A binder for this site on the Clostridium SinR family protein has to satisfy two kinds of chemistry at once. An exposed strand offers backbone groups that need well-aligned hydrogen-bond partners, while the surface around it mixes aromatic and aliphatic side chains, which favor burial, with charged ones that are costly to take out of water. All structures here are computer models, and every effect on binding is predicted from them rather than measured.

The target sequence is: MSIYLITYHLREDNENCGCGNDEHHHHNDANLIRKIKSLGAWAHFMPSSFLIHTSMNINELLKDLKSIVSEKDLIFVSKIDSKTSASLTPEVLDWIEKKENN

The starting design, an 86-residue minibinder, is: SNEAEEILEKLISTFWRQGLPPNVIGEPDKPEAIIYLYKDSANNIDEKLAKLFHKLIKAGALKVKFGKDNVTEKEKEEFWKKVENQ

The two are predicted to dock like this:
Amino acid sequence: MSIYLITYHLREDNENCGCGNDEHHHHNDANLIRKIKSLGAWAHFMPSSFLIHTSMNINELLKDLKSIVSEKDLIFVSKIDSKTSASLTPEVLDWIEKKENN
Amino acid sequence: SNEAEEILEKLISTFWRQGLPPNVIGEPDKPEAIIYLYKDSANNIDEKLAKLFHKLIKAGALKVKFGKDNVTEKEKEEFWKKVENQ
Repeated sequence: MSIYLITYHLREDNENCGCGNDEHHHHNDANLIRKIKSLGAWAHFMPSSFLIHTSMNINELLKDLKSIVSEKDLIFVSKIDSKTSASLTPEVLDWIEKKENN
Repeated sequence: SNEAEEILEKLISTFWRQGLPPNVIGEPDKPEAIIYLYKDSANNIDEKLAKLFHKLIKAGALKVKFGKDNVTEKEKEEFWKKVENQ
């Protein structure tokens, strides 16, 4: 199994919703988050960034995420481990170490 | 449930919008996510956030842990008073 960093920027089409409500999530964002959480153990550690622990390879993972977003959206995926990762958040590093060691 | 997941996403986004960094972990086959609250987050929840915590914890959808940044026992007690009084 592998640990991946998934980070994204979903385009809002500059559409002015006018609601001023912080409850207003874009549908693509909610669907993407739900998909990521379905793929394995997950950590939501930054606003648009997840760690996941999955048996999928990177090509399978990206293909699956691509099916949820539009062509204008940006997604970056990288395989990571604890020896090449650093964070000011110790719990993030602990999670990575725990998952890579099972 | 979908409702519990939507409330969790609202809680997470409210934290990020307020600049209060949570770390939330979970697994696809477990209904309960775990949130790690750092000192600033634990000490600065408002009644809106306390209500969201209460709903999620009552539903068995969220467990609270505190980060390694030296949250005191008194600070934890005050957090729980806010959440449980909803």

The binder's first strand pairs with the target's, with backbone hydrogen bonds from Val24 to target His44 and from Gly26 to target Trp42. Between them, binder Ile25 rests against target Ala43 and Trp95. The binder's first helix reaches target Ile33, Met46 and Pro47, while its Tyr36, Tyr38 and Lys68 gather around target Glu91. Each mutant is made from the current lead and compared with it, beginning with this design.

The mutant P28W+A33Y ranks far worse. In the loop after the binder's first strand, Pro28 touches target Ser38 and Gly40, and tryptophan keeps only Gly40. On the second strand, Tyr33 meets target Trp42 as alanine did, while binder Trp16 gains a contact with target His44. The two large rings may fit poorly, but their effects cannot be separated.

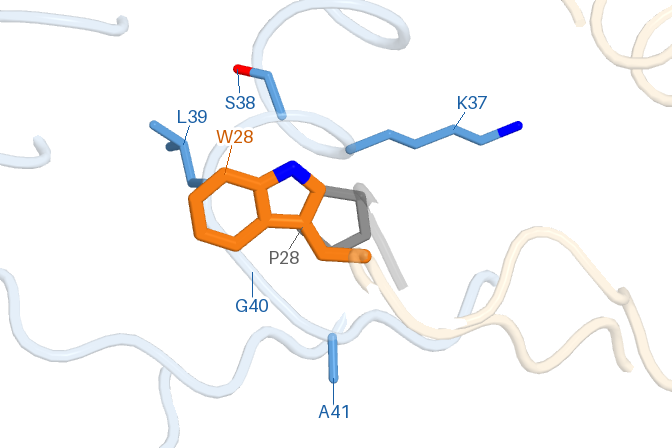
P28W beside target Ser38 and Gly40, with the old side chain in gray, the new one in orange and target residues in blue. The close-ups each come from a single predicted structure, whose polar contacts are dashed; the description keeps to bonds found in a majority of the models.

E5V+S13D+R17A, all in the binder's first helix, is predicted to be deleterious. Glu5 grazes target Arg34 and Lys37, whereas valine grazes only Arg34. Asp13 comes just within reach of target His25, and position 17 has no lasting contact either way. Removing a carboxylate near two basic residues could matter, though such faint contacts explain little.

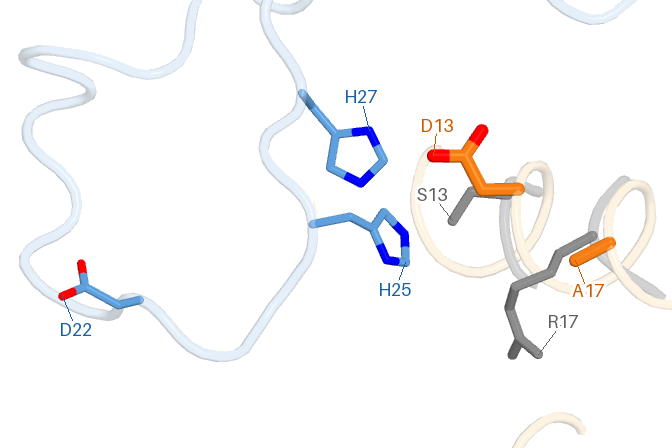
S13D and R17A, shown with target Asp22, His25 and His27.

With R17H+G26W, the modelled interaction gets much weaker. Binder position 17 still makes no stable contact. Trp26 keeps the backbone hydrogen bond to target Trp42 and adds side-chain packing there, but its neighbors rearrange: binder Ala33 leaves Trp42, Glu27 leaves target Ala41, and Pro28 trades target Ser38 for Ala41. This suggests crowding where glycine allowed a close approach.

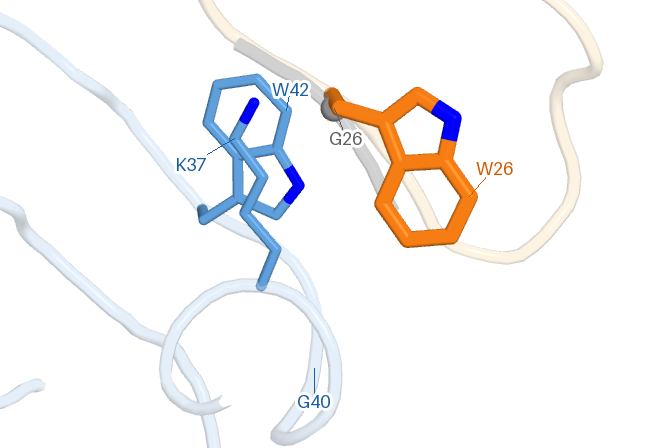
G26W with target Lys37, Gly40 and Trp42.

K10Q+S13E+G26N also ranks far worse. The new helix residues only brush the target, Gln10 at target Glu23 and Glu13 at target His24 and His25. Asn26 adds packing and another hydrogen bond to target Trp42, yet binder positions 27, 28 and 33 lose the same contacts as with tryptophan. The shared pattern points toward position 26, although neither mutant isolates it.

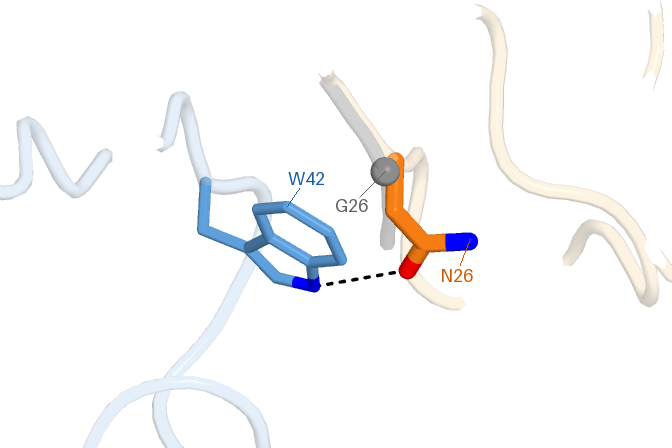
G26N next to target Trp42.

G26N+E27P is expected to reduce affinity greatly. The binder shifts on the target, and the backbone hydrogen bonds to target Trp42 and His44 both disappear. Asn26 now bonds to target Trp95, while Pro27 lies against target Ala41 and Trp42 without the salt bridge that Glu27 made to target Lys99. Replacing a flexible glycine and placing a rigid proline after it probably disrupts the strand pairing.

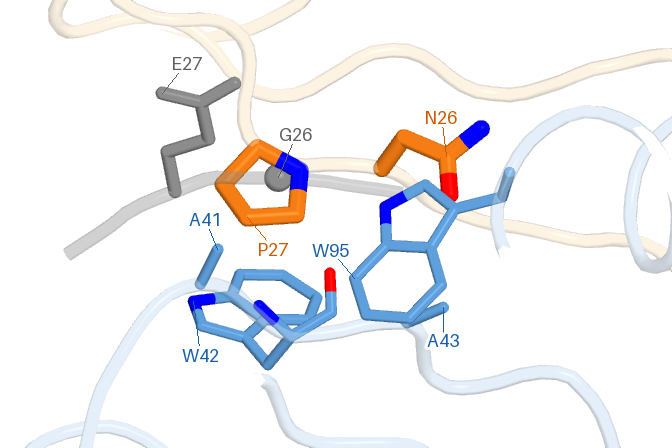
G26N and E27P with target Ala41, Trp42, Ala43 and Trp95, the old binder superimposed on the new pose.

I12T+W16Y+A42V ranks better and becomes the current lead. On the binder's first helix, Tyr16 preserves the tryptophan's packing against target Met46 and Pro47 and adds a hydrogen bond to the Met46 backbone. Thr12 gives up a marginal contact with target His44, binder position 42 in the second helix stays off the interface, and binder Glu5 gains a salt bridge to target Lys37. Tyrosine's combination of ring and hydroxyl is an attractive explanation, but the three edits share the credit.

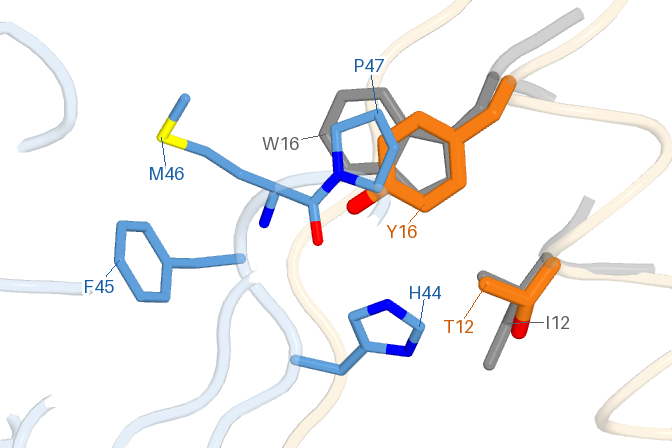
W16Y and I12T with target His44, Phe45, Met46 and Pro47.

E6A is predicted to be neutral and is not kept. Binder Glu6 only skims target Arg34, and alanine has no persistent contact, so this helix position seems to contribute little.

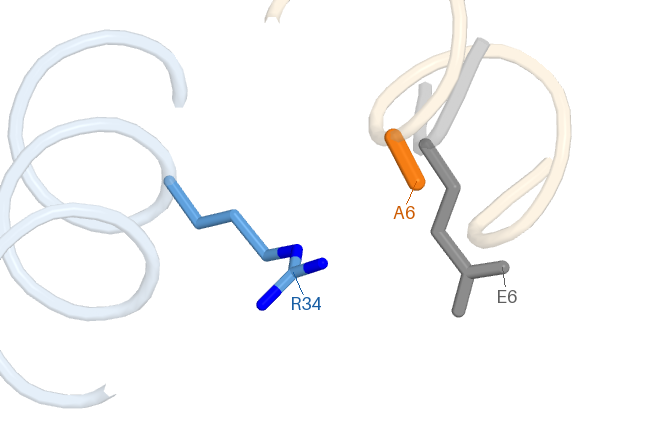
E6A and target Arg34.

The modelled interaction gets weaker with L8F+A33I+Y38K. In a binder loop, Tyr38 lies against target Thr89 and Glu91 and hydrogen-bonds to the latter, whereas lysine offers only a hydrogen bond to Thr89. Binder Phe8 still grazes target Lys37 and Ile33 still meets target Trp42, but the binder's Glu5 salt bridge is lost. Losing either that bridge or the tyrosine's contacts could account for the result.

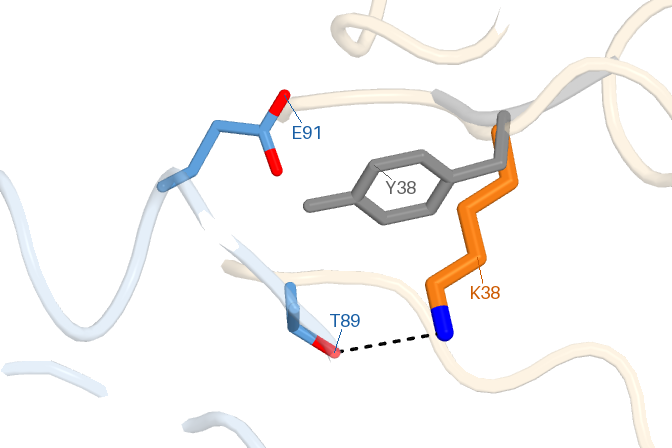
Y38K with target Thr89 and Glu91.

E6D ranks about level with the current lead, which stays in place. The shorter acid keeps the same glancing contact with target Arg34, again suggesting a peripheral position.

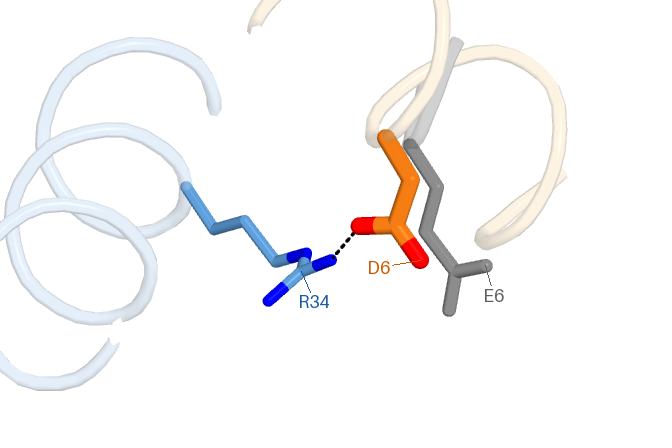
E6D alongside target Arg34.

R17S+A33S is expected to enhance affinity, and both edits are carried forward. Binder Ser17 drops the arginine's faint contact with target His25, and Ser33 sits against target Trp42 as alanine did. The contacts do not explain the gain. A preference for small residues at position 33 would fit the tyrosine and isoleucine mutants, but each of those carried other edits too.

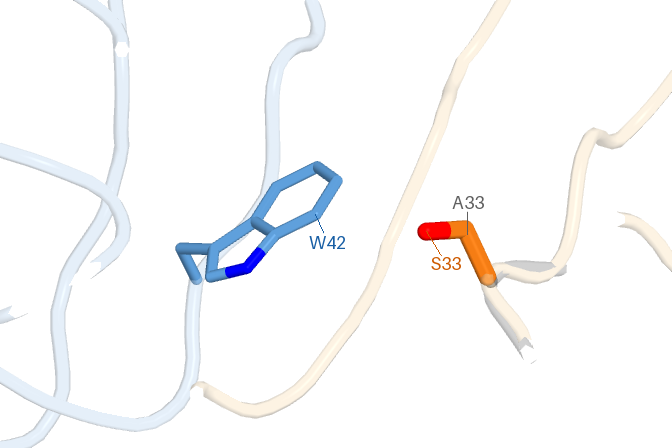
A33S beside target Trp42.

E27D leaves the modelled interaction essentially unchanged and is not adopted. Aspartate in this binder loop still touches target Ala41, but the salt bridge to target Lys99 goes, as does the contact between binder Ser33 and target Trp42. Neither appears essential; an exposed ion pair often yields little because water solvates both charges well.

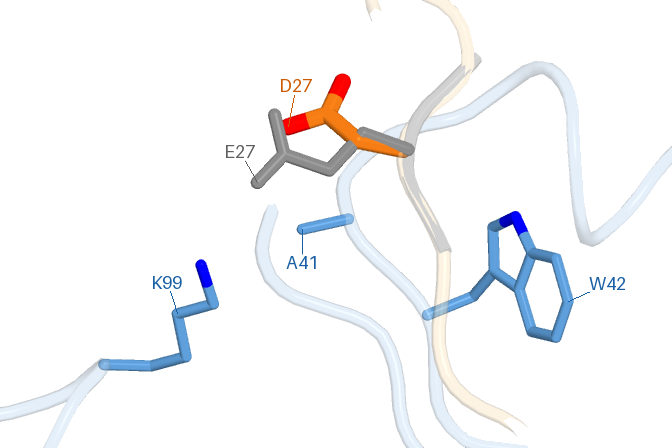
E27D with target Ala41, Trp42 and Lys99.

Y16A+N23D+E27Q ranks worse. Binder Ala16 retains target Pro47 but loses both the packing and the hydrogen bond at Met46. On the binder's first strand, Asn23 lay against target Phe45, whereas aspartate loses that contact and brings a negative charge close to target Glu91. Gln27 gives up the bridge to target Lys99, but since E27D tolerated that loss, the other two edits are likelier causes.

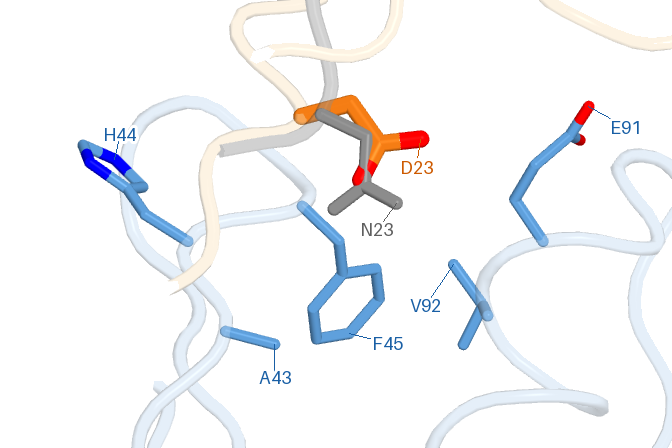
N23D among target Phe45, Glu91 and Val92.

The prediction for E9L is neutral, so the current lead keeps its glutamate. Binder Glu9, in the first helix, by now forms a salt bridge with target Arg34, and leucine instead nestles against target Ala30 and Ile33. An ionic contact seems to be exchanged for a nonpolar one of similar worth.

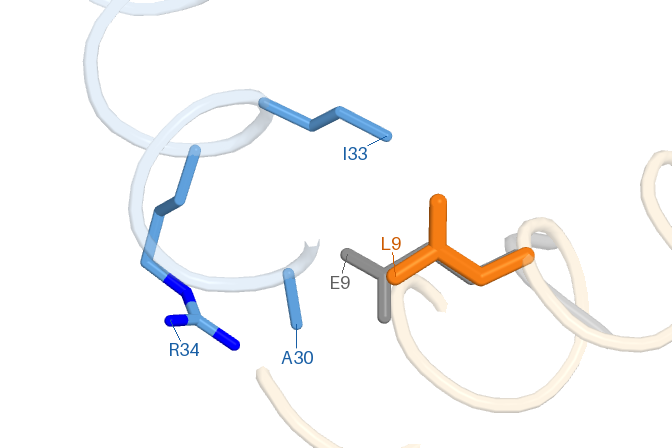
E9L with target Ala30, Ile33 and Arg34.

V24I+E27I is expected to reduce affinity. Binder Ile24 keeps the valine's contact with target Trp42 and its backbone bond to His44. Ile27 still touches target Ala41 but cannot pair with Lys99, and the bridge from binder Glu5 to target Lys37 also breaks. Extra bulk on the strand or a branched residue in the loop might disturb the fit, but the contacts do not settle which.

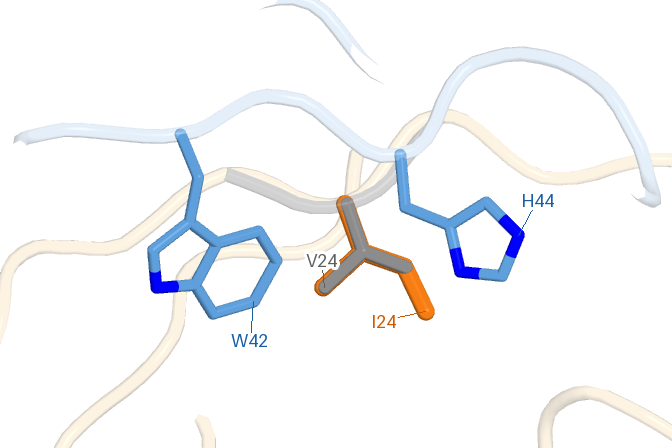
V24I with target Trp42 and His44.

N23L is predicted to be beneficial and joins the current lead. Leucine keeps the asparagine's contact with target Phe45 and extends to Glu91 and Val92 on a target helix, while binder Lys68 gains packing against Glu91. As a lone edit, it can take the credit. The likely reason is that a nonpolar side chain covers the ring, the valine and the aliphatic stem of the glutamate without burying a polar amide.

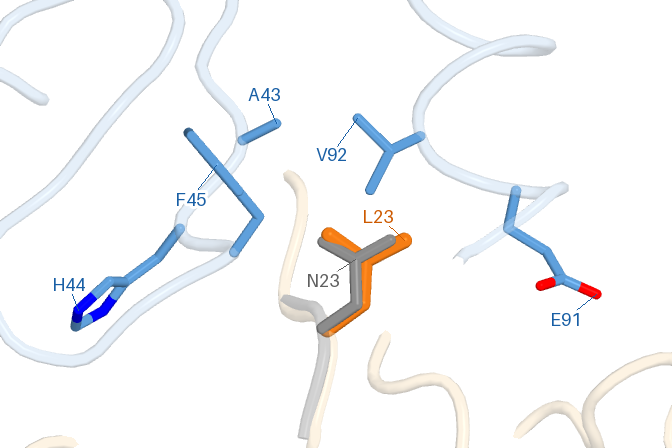
N23L among target Phe45, Glu91 and Val92.

V24Y+G26N makes the modelled interaction far weaker. Both strand residues keep their backbone hydrogen bonds, and both side chains lean on target Trp42. Binder Pro28 replaces Glu27 against target Ala41, and binder Glu5 loses the packing it has acquired against target Arg34 and Lys37. Crowding around Trp42 is again plausible, even with the strands still paired.

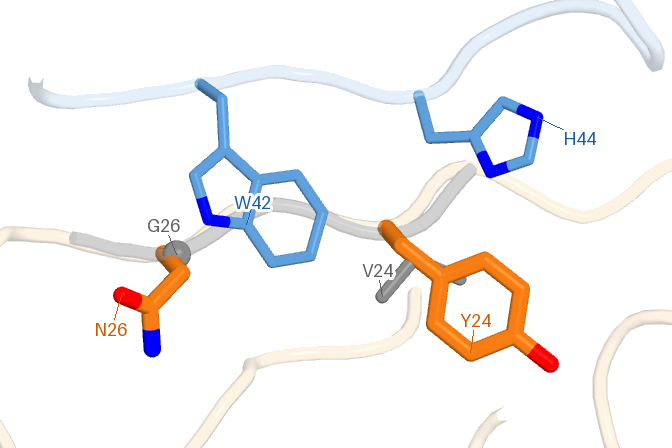
V24Y and G26N with target Trp42 and His44.

L8Y+I25L ranks worse. From the binder's first helix, Tyr8 lightly touches target Trp42 and His44 as well as Lys37, while Leu25 on the strand meets target Ala43 and Trp95 just as isoleucine did. Binder Glu5 switches its salt bridge from target Lys37 to Arg34 and stops packing against either. The cost may lie in that rearrangement or in leucine's different shape.

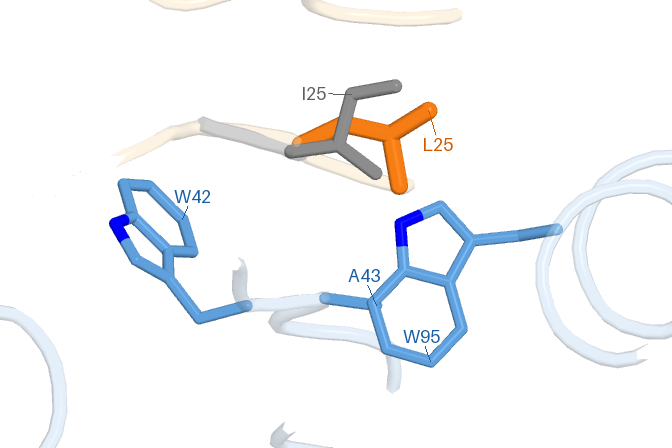
I25L with target Trp42, Ala43 and Trp95.

L23Q+P28Y+Y36S is predicted to be strongly deleterious. Binder Gln23 holds on to target Phe45 and Glu91 but loses Val92, and Ser36 on the second strand no longer reaches target Glu91. Tyr28 keeps the proline's contacts and adds a backbone hydrogen bond to target Gly40. That bond apparently cannot offset the lost packing, which extends to binder Glu5 and Ser33.

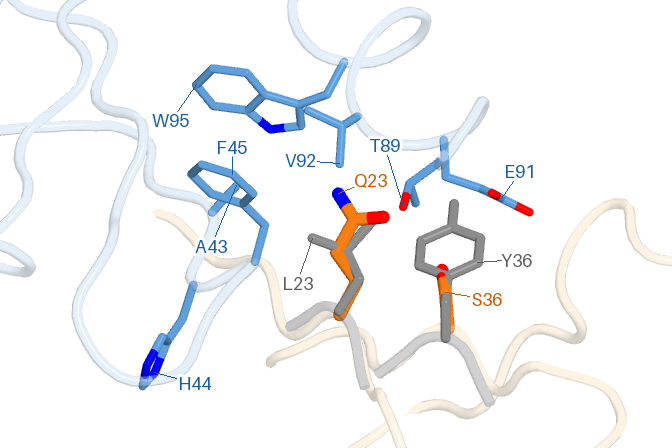
L23Q and Y36S with target Phe45, Thr89, Glu91 and Val92.

The best design overall carries I12T+W16Y+R17S+N23L+A33S+A42V. It ranks far better than the start, and its interface is predicted with confidence.

Its sequence is: SNEAEEILEKLTSTFYSQGLPPLVIGEPDKPESIIYLYKDSVNNIDEKLAKLFHKLIKAGALKVKFGKDNVTEKEKEEFWKKVENQ

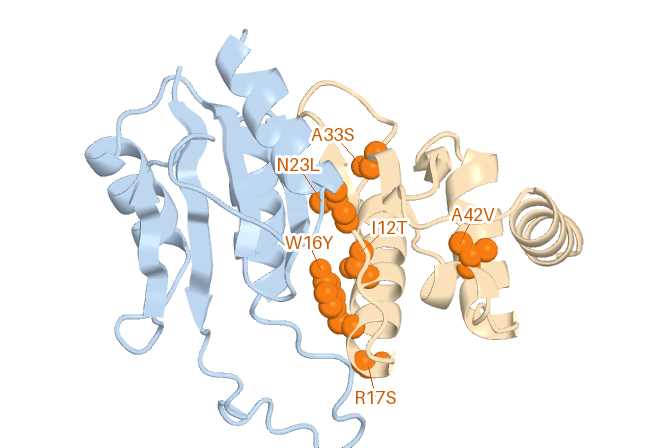
The final complex, with the target in pale blue, the binder in pale orange and the side chains that differ from the start as orange spheres.

For this target, the predictions favor a binder strand paired closely with target Trp42 and His44. The clearest side-chain preference is at binder position 23, where nonpolar leucine spans target Phe45, Glu91 and Val92. The strand continues with Val24, Ile25 and Gly26. Every mutant that gives position 26 a side chain ranks far worse, and even those with conservative swaps at 24 or 25 rank worse, though always in company with other edits.

Around that strand, the favored binder has tyrosine at 16 to cover target Met46 and Pro47 and bond to the backbone there, proline at 28, and a small residue at 33 beside target Trp42. Its Tyr36, Tyr38 and Lys68 surround target Glu91, with Lys68 also pairing with target Asp94, and its Glu5 pairs with target Lys37. These preferences rest on combined edits or on contacts alone. Single edits show latitude at binder positions 6 and 9, and room for a shorter acid at 27. The models argue against adding bulk around target Trp42, placing a negative charge beside target Glu91, and stripping away the binder's interface tyrosines, and they suggest that an extra hydrogen bond is a poor trade for a close fit.